User: Which surface of the bacterial CRISPR protein Csm2 does this nanobody cover?

Target: MTVQLWKDRAGGVIDPELFSSTAEALARKVNQERLASRDKANKPTQLRKFFDEVTRYKGMTEASPEEFPSLLPYIKMLNAKAAYAAGRDLIGATFKEFINDSLKQVQDRKDFELFCAFFEAFLGYYKFCAEKEGSQPAASSQGNRREYVPNNRA

Starting binder: EVQLVESGGGVVQPGGSLRLSCAASGFTLNVYAMHWVRQAPGKGPEWVSSILVSSDLILYADSVKGRFTISRDNSKNTLYLQMNSLRPEDTALYYCARTKSFLELILFIRNLGSYSSQGTLVTVSS

Co-folded model of the target and the binder:
Amino acid sequence: MTVQLWKDRAGGVIDPELFSSTAEALARKVNQERLASRDKANKPTQLRKFFDEVTRYKGMTEASPEEFPSLLPYIKMLNAKAAYAAGRDLIGATFKEFINDSLKQVQDRKDFELFCAFFEAFLGYYKFCAEKEGSQPAASSQGNRREYVPNNRA
Amino acid sequence: EVQLVESGGGVVQPGGSLRLSCAASGFTLNVYAMHWVRQAPGKGPEWVSSILVSSDLILYADSVKGRFTISRDNSKNTLYLQMNSLRPEDTALYYCARTKSFLELILFIRNLGSYSSQGTLVTVSS
């Protein structure tokens, strides 16, 4: 699944669904891969480690905005960490591709800030997916037991 | 007490302009991401624009790009939405929101119909 951060980068335009349907769809697919791996890949704590790293760089760029060009190569080293984690079956293909494809779209601080915001939305939905995996069967719920965290254990 | 009070709505002709204000009290506006969300009659809520804290990253929905401008004035603790070239489809109740994350924004949007905030009504009619 390829996530496009910008609809029109020069104009500051994003898809209105980026932080909703897009983030949720990514979370559902990543969770499907976790369940298929019998909880060996894509553990919430494993994905959190990537987000913590992203958040650390975000804090550094906020403290010293002019240092972003110097930080960008290290931010893009998350690709290497994703490849290493995937080689050890700690993350699935969808999350690895998400990291890789997103970082290709990051050239400046605005791109990086948008990436950080999307990653946070994704993790929020993912936390709901992971916590709701034992939820009721899909056919019996139209409301609050099945909110925004669908379970595909069918 | 934390409050956000929207104002500046009204009735205008297509092609007209309005400036919406969102006066914040009980907190410092510039340490939050700030957003405009609207809900047209009989429609679901729609995100319009955001201004983020750290880099003044400004985001727009495609439907308003080039016509709307989000801004803030930290000395007045106020968020603005300048709306130009207004169209009938811009008719809606407009709400502002503060968040520390976009997940909070999504929850705000999904709960908008049950929220007690008044918003400010914009009507664009010929």
């Amino acid at each position: 699944m390829t996530v496009q951060l910008w609809k029109d980068r020069a104009g500051g335009v994003i898809d209105p669904e980026l932080f909703s349907s897009t983030a949720e769809a990514l979370a559902r697919k990543v969770n499907q891969e976790r369940l298929a791996s019998r909880d060996k890949a894509n553990k919430p704590t494993q994905l959190r480690k990537f987000f913590d790293e992203v958040t650390r760089y975000k804090g550094m760029t906020e403290a010293s905005p002019e240092e972003f060009p110097s930080l960008l190569p290290y931010i893009k080293m998350l690709n290497a960490k994703a490849a290493y984690a995937a080689g050890r079956d700690l993350i699935g293909a969808t999350f690895k591709e998400f990291i890789n494809d997103s970082l290709k779209q990051v050239q400046d601080r605005k791109d990086f800030e948008l990436f950080c915001a999307f990653f946070e939305a994704f993790l929020g939905y993912y936390k709901f997916c992971a916590e709701k995996e034992g939820s009721q069967p899909a056919a019996s719920s139209q409301g609050n037991r099945r909110e925004y965290v669908p379970n595909n254990r069918a | 007490e934390v409050q956000l009070v929207e104002s500046g709505g009204g009735v205008v002709q297509p092609g007209g302009s309005l400036r919406l204000s969102c006066a914040a009290s009980g907190f410092t506006l510039n340490v939050y991401a700030m957003h405009w969300v609207r809900q047209a009659p009989g429609k679901g809520p729609e995100w319009v624009s955001s201004i983020l804290v750290s880099s003044d990253l400004i985001l727009y929905a495609d439907s308003v790009k080039g016509r709307f401008t989000i801004s803030r004035d930290n000395s007045k603790n106020t968020l603005y939405l300048q709306m130009n070239s207004l169209r009938p489809e811009d008719t809606a109740l407009y709400y502002c929101a503060r968040t520390k994350s976009f997940l909070e924004l999504i929850l705000f949007i999904r709960n908008l119909g049950s929220y007690s905030s008044q918003g400010t009504l914009v009507t664009v009619s010929s």

Expert: It covers loops near the target's N-terminus and a neighbouring helical face. With each chain numbered sequentially, binder Leu57 and Leu59 rest on target Trp6 and Leu114, while binder Tyr60 pairs its backbone with target Gly12 and Ile14. Binder Asp62 and Lys65 form salt bridges with target Lys7 and Asp8, respectively. All structures and outcomes here are computed, with no measured affinities behind them.

User: Is L57I harmful or helpful to the complex?

Expert: Very harmful, the prediction says. Leu57 nestles among target Trp6, Lys110, Glu113 and Leu114, whereas the isoleucine candidate has no reliable placement. Branching closer to the backbone may spoil that fit.

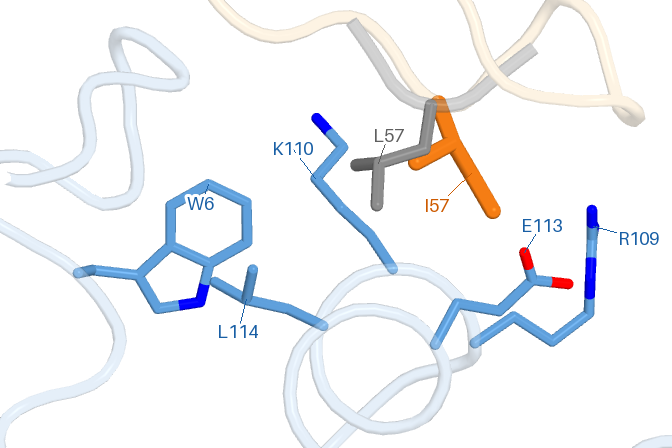
L57I near target Trp6, Lys110, Glu113 and Leu114, with the old side chain gray, the new one orange and target residues blue. Here and below, any dashes link polar atoms that lie close in one sampled model; the description keeps to bonds found in a majority of the models.

User: Is F102R likely to hurt the interaction?

Expert: Yes, it is expected to hurt badly. Phe102 lies against target Phe19 and Ala117, and with arginine the binder's position becomes uncertain. This nonpolar patch probably cannot compensate for burying a charge.

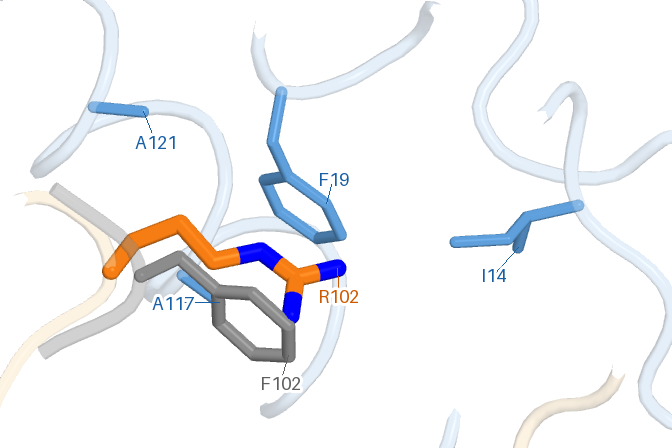
F102R laid onto the earlier design's pose, near target Ile14, Phe19 and Ala117.

User: Does L103D reduce affinity?

Expert: Yes, predicted affinity falls steeply. Leu103 covers target Gly124, while aspartate yields no dependable complex. A helical glycine leaves a shallow surface that plausibly suits a hydrophobic group better than a water-seeking carboxylate.

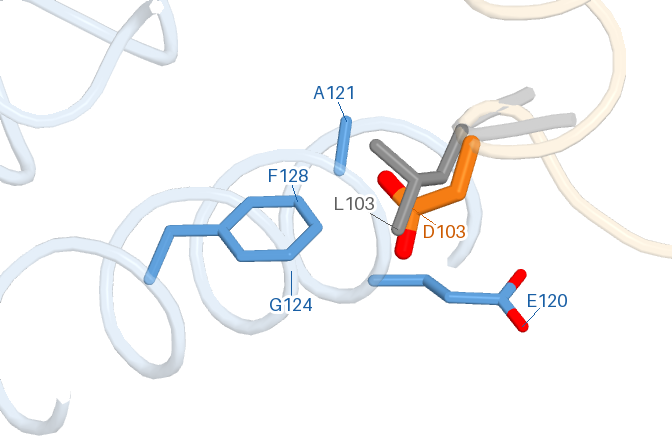
L103D laid onto the earlier design's pose, near target Glu120, Ala121 and Gly124.

User: Is the I106P candidate a worse binder than the working design?

Expert: No, its modelled binding is about the same, so Ile106 stays. Isoleucine touches target Phe19 and Ser20, and proline keeps only Ser20. The binder shifts and its Leu59 picks up Phe19, perhaps offsetting the loss.

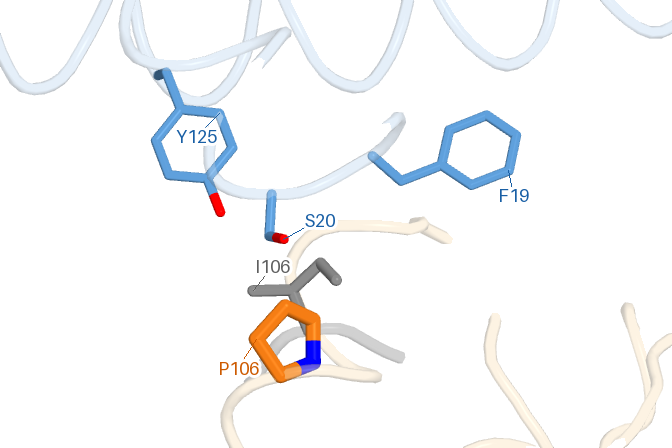
I106P near target Phe19, Ser20 and Tyr125.

User: I only have budget for candidates that improve binding. Does I58R qualify?

Expert: It qualifies; predicted binding goes up, and Arg58 joins the working design. Both isoleucine and arginine only graze target Gly12, but binder Ser54 and Ser55 gain backbone hydrogen bonds to target Glu113. The benefit may therefore be indirect.

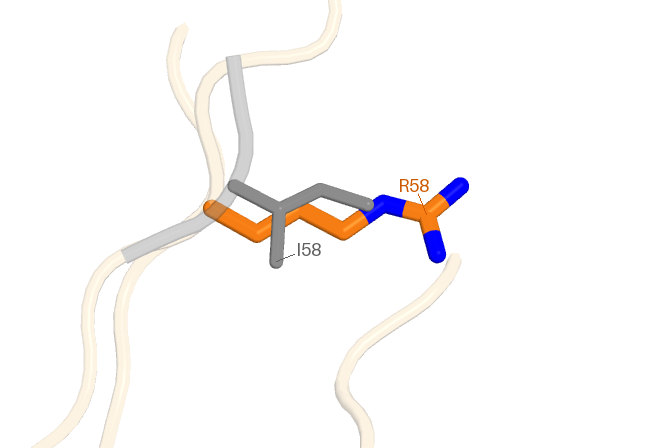
I58R, with no target residue close enough to be drawn.

User: Rate S55E as positive, negative or null for affinity.

Expert: Strongly negative, by prediction. Ser55 hydrogen-bonds to target Glu113, whereas glutamate finds no lasting contact. The binder moves, and its Ser54 also loses the backbone bond to Glu113. Repulsion between neighbouring carboxylates is a likely cause.

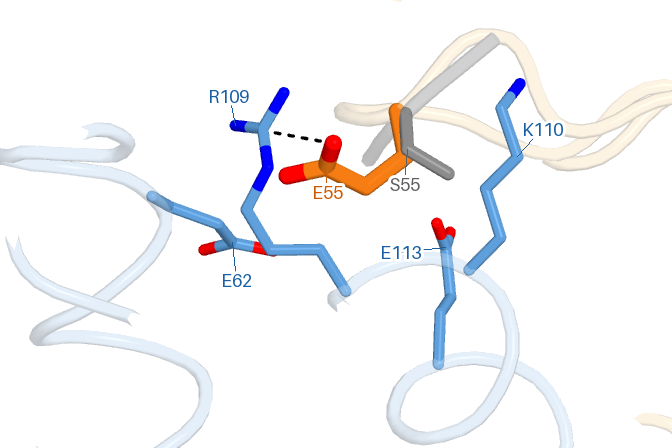
S55E near target Glu62, Arg109, Lys110 and Glu113.

User: Is L103F harmful or helpful?

Expert: Neither; it is predicted to be roughly neutral, and Leu103 stays. In the working design, leucine covers target Gly124 and Tyr125, as does phenylalanine. A shift brings binder Ser101 against target Glu120 and binder Ile106 against target Phe19, without a clear benefit. Either hydrophobic side chain appears adequate.

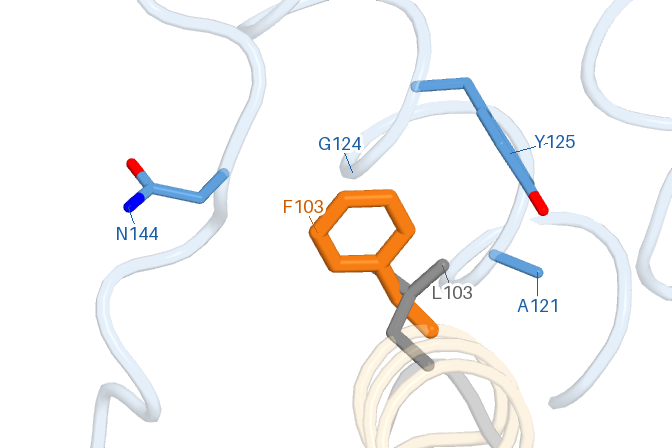
L103F near target Ala121, Gly124 and Tyr125.

User: Would R58W hurt the interaction?

Expert: Yes, the computed penalty is large. Arg58 only brushes target Gly12, yet tryptophan leaves the binder without a credible docking position. Its bulk might disturb the strand carrying binder Leu57 and Leu59, though the contacts don't establish a cause.

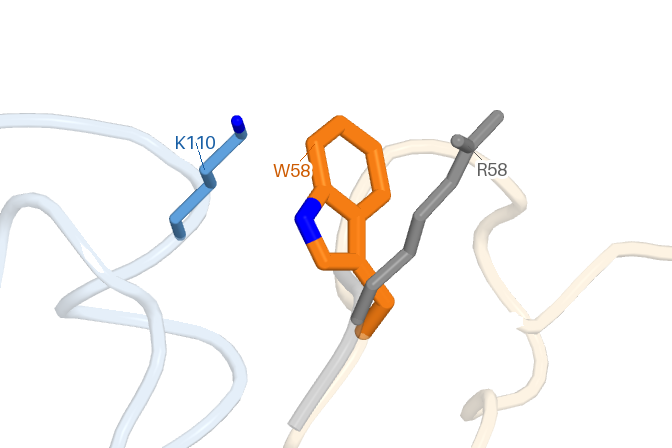
R58W near target Lys110.

User: Does L112W lower affinity?

Expert: No, predicted affinity holds steady, and the edit is not kept. Neither side chain touches the target consistently. Binder Ile106 gains contact with target Phe19, apparently to little effect.

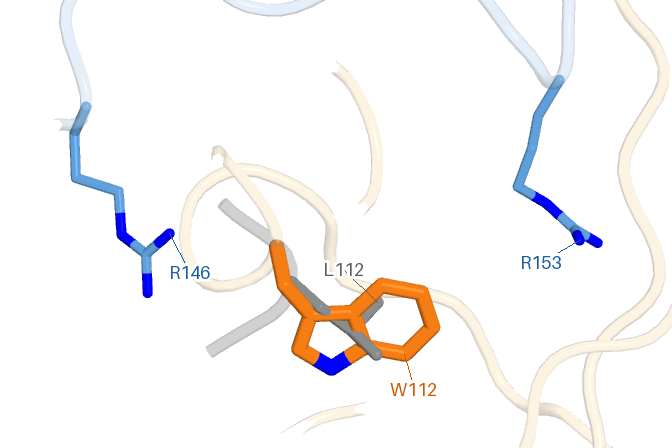
L112W near target Arg146 and Arg153.

User: Does the L112E candidate bind worse than the working design?

Expert: Yes, it is modelled to bind worse. Like leucine, glutamate has no persistent partner on the target. The binder repositions, its Leu59 meeting target Leu114 and its Tyr60 resting on target Gly12. These added contacts leave the decline unexplained.

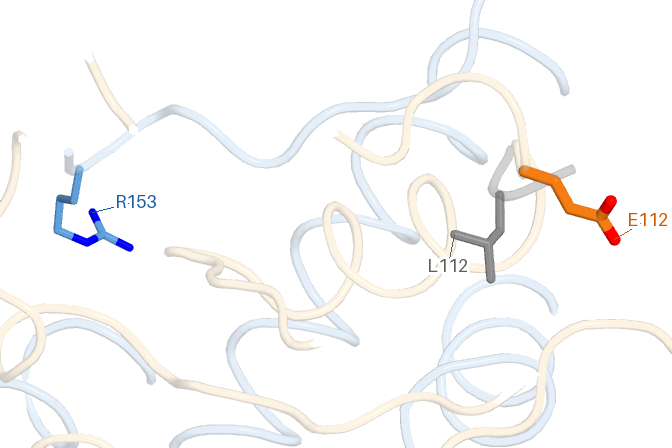
L112E near target Arg153.

User: Does L103N qualify for my budget?

Expert: It doesn't; expected binding goes down. Leucine's coverage of target Gly124 and Tyr125 shrinks to a glancing touch on Tyr125, although binder Leu59 gains target Leu114. Alongside aspartate and phenylalanine, this suggests a preference for nonpolar side chains, with a negative charge costing more than a neutral amide.

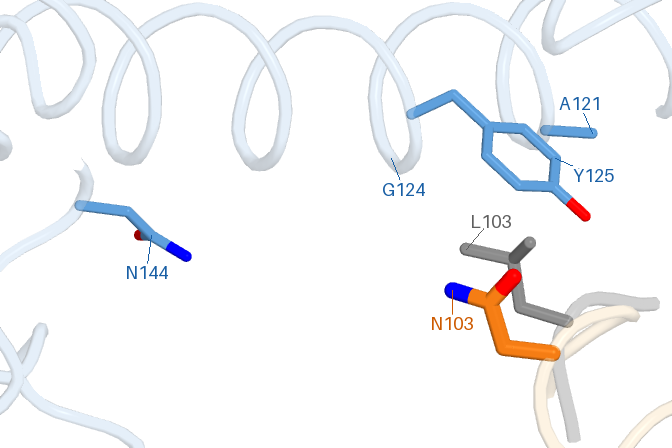
L103N near target Ala121, Gly124 and Tyr125.

User: How does L59Y rate: positive, negative or null?

Expert: Negative, with a large predicted loss. Leu59 fits against target Trp6 and Ile14, while the tyrosine candidate cannot be placed with confidence. A longer, rigid ring probably crowds this hydrophobic spot.

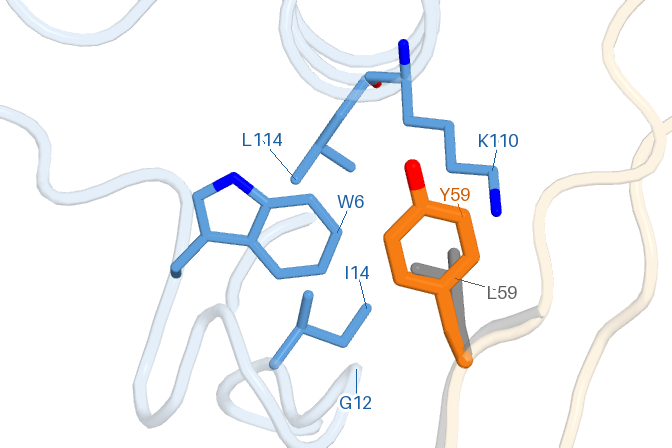
L59Y laid onto the earlier design's pose, near target Trp6, Ile14 and Leu114.

User: Does R110Y help or harm the complex?

Expert: It is predicted to harm it. Binder Arg110 skims target Asn144, while tyrosine makes no stable contact and the binder shifts. Losing so faint a contact doesn't readily explain the result.

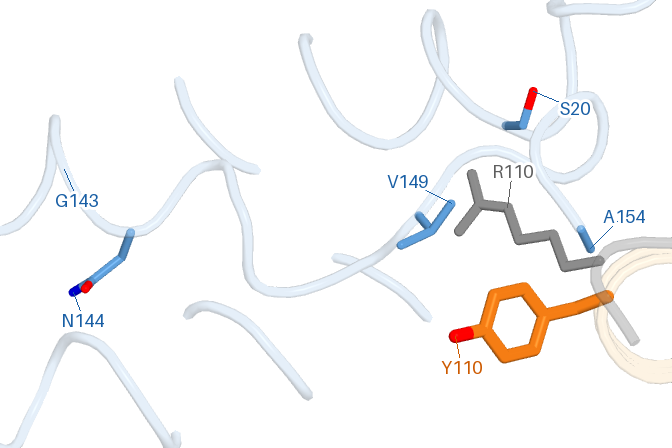
R110Y near target Ser20, Asn144 and Val149.

User: Is S54Y likely to hurt the interaction?

Expert: No, it is expected to help, and Tyr54 enters the working design. Serine touches and hydrogen-bonds to target Glu62 and Glu113. Tyrosine still touches both and also reaches target Lys58, Thr61, Arg109 and Phe112. It trades the Glu62 hydrogen bond for one to Thr61, keeps the backbone bond to Glu113 and adds another to Arg109.

As the binder adjusts, its Ser55 settles against target Arg109 and Lys110. The ring seems to fill a space between helices that serine is too small to occupy, while still offering a hydroxyl.

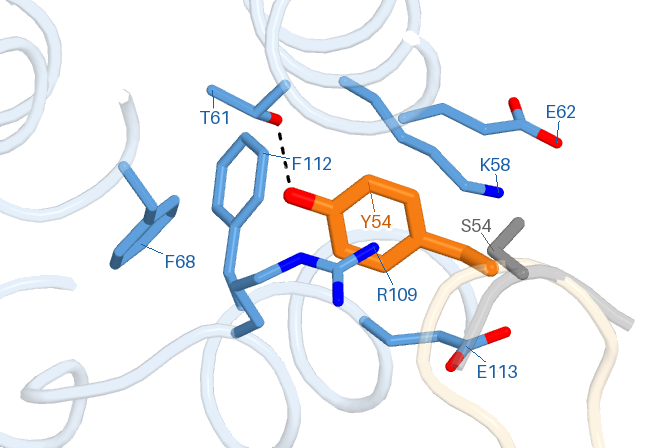
S54Y near target Lys58, Thr61, Glu62, Arg109, Phe112 and Glu113.

User: Does Y54K reduce affinity?

Expert: Yes, computed affinity drops sharply. Tyrosine's network gives way to a marginal contact with target Glu62. The binder shifts, its Leu52 and Val53 lose target Glu113, and its Ser55 loses target Arg109. Despite the nearby glutamates, a flexible positive side chain apparently cannot replace the ring's packing and hydrogen bonding.

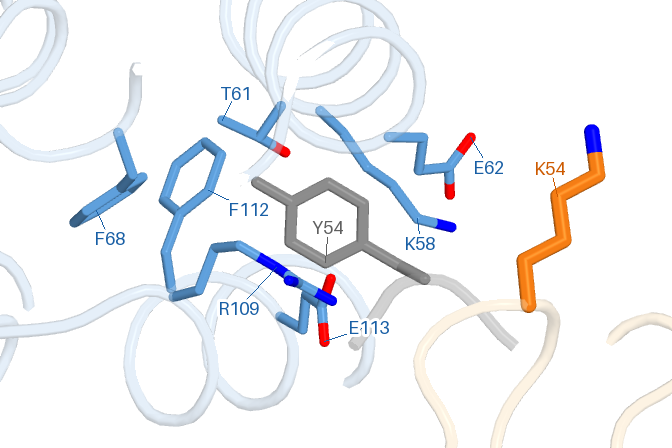
Y54K near target Lys58, Thr61, Glu62, Arg109 and Glu113.

User: Which candidate ranks highest overall?

Expert: The one carrying I58R and S54Y. Its predicted binding is far better than the starting design's, and its interface is modelled with confidence.

Final binder: EVQLVESGGGVVQPGGSLRLSCAASGFTLNVYAMHWVRQAPGKGPEWVSSILVYSDLRLYADSVKGRFTISRDNSKNTLYLQMNSLRPEDTALYYCARTKSFLELILFIRNLGSYSSQGTLVTVSS

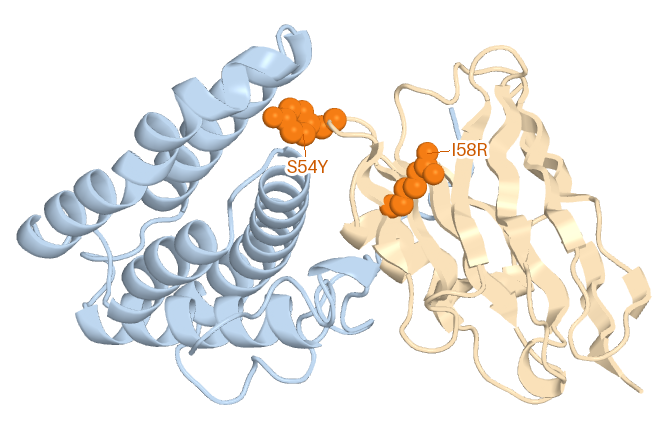
The whole final complex, with the target pale blue, the binder pale orange and the changed side chains, Tyr54 and Arg58, as orange spheres.

User: What does this target want from a binder?

Expert: The predictions favor closely fitted hydrophobic side chains: binder Leu57 and Leu59 on the patch formed by target Trp6, Ile14 and Leu114, binder Phe102 on target Phe19 and Ala117, and leucine or phenylalanine at binder position 103 over target Gly124 and Tyr125. The backbone pairing of binder Tyr60 and the salt bridges from binder Asp62 and Lys65 persist, though no edit tests them.

They also favor tyrosine at binder position 54, reaching target Thr61 and Phe112, and a small hydrogen-bonding serine at 55 beside target Glu113. Arginine is preferred at binder positions 58 and 110, for reasons the contacts leave open.

On the binder, they argue against isoleucine at 57, bulky aromatics at 58 or 59, lysine at 54, glutamate at 55 or 112, arginine at 102, and polar or acidic side chains at 103.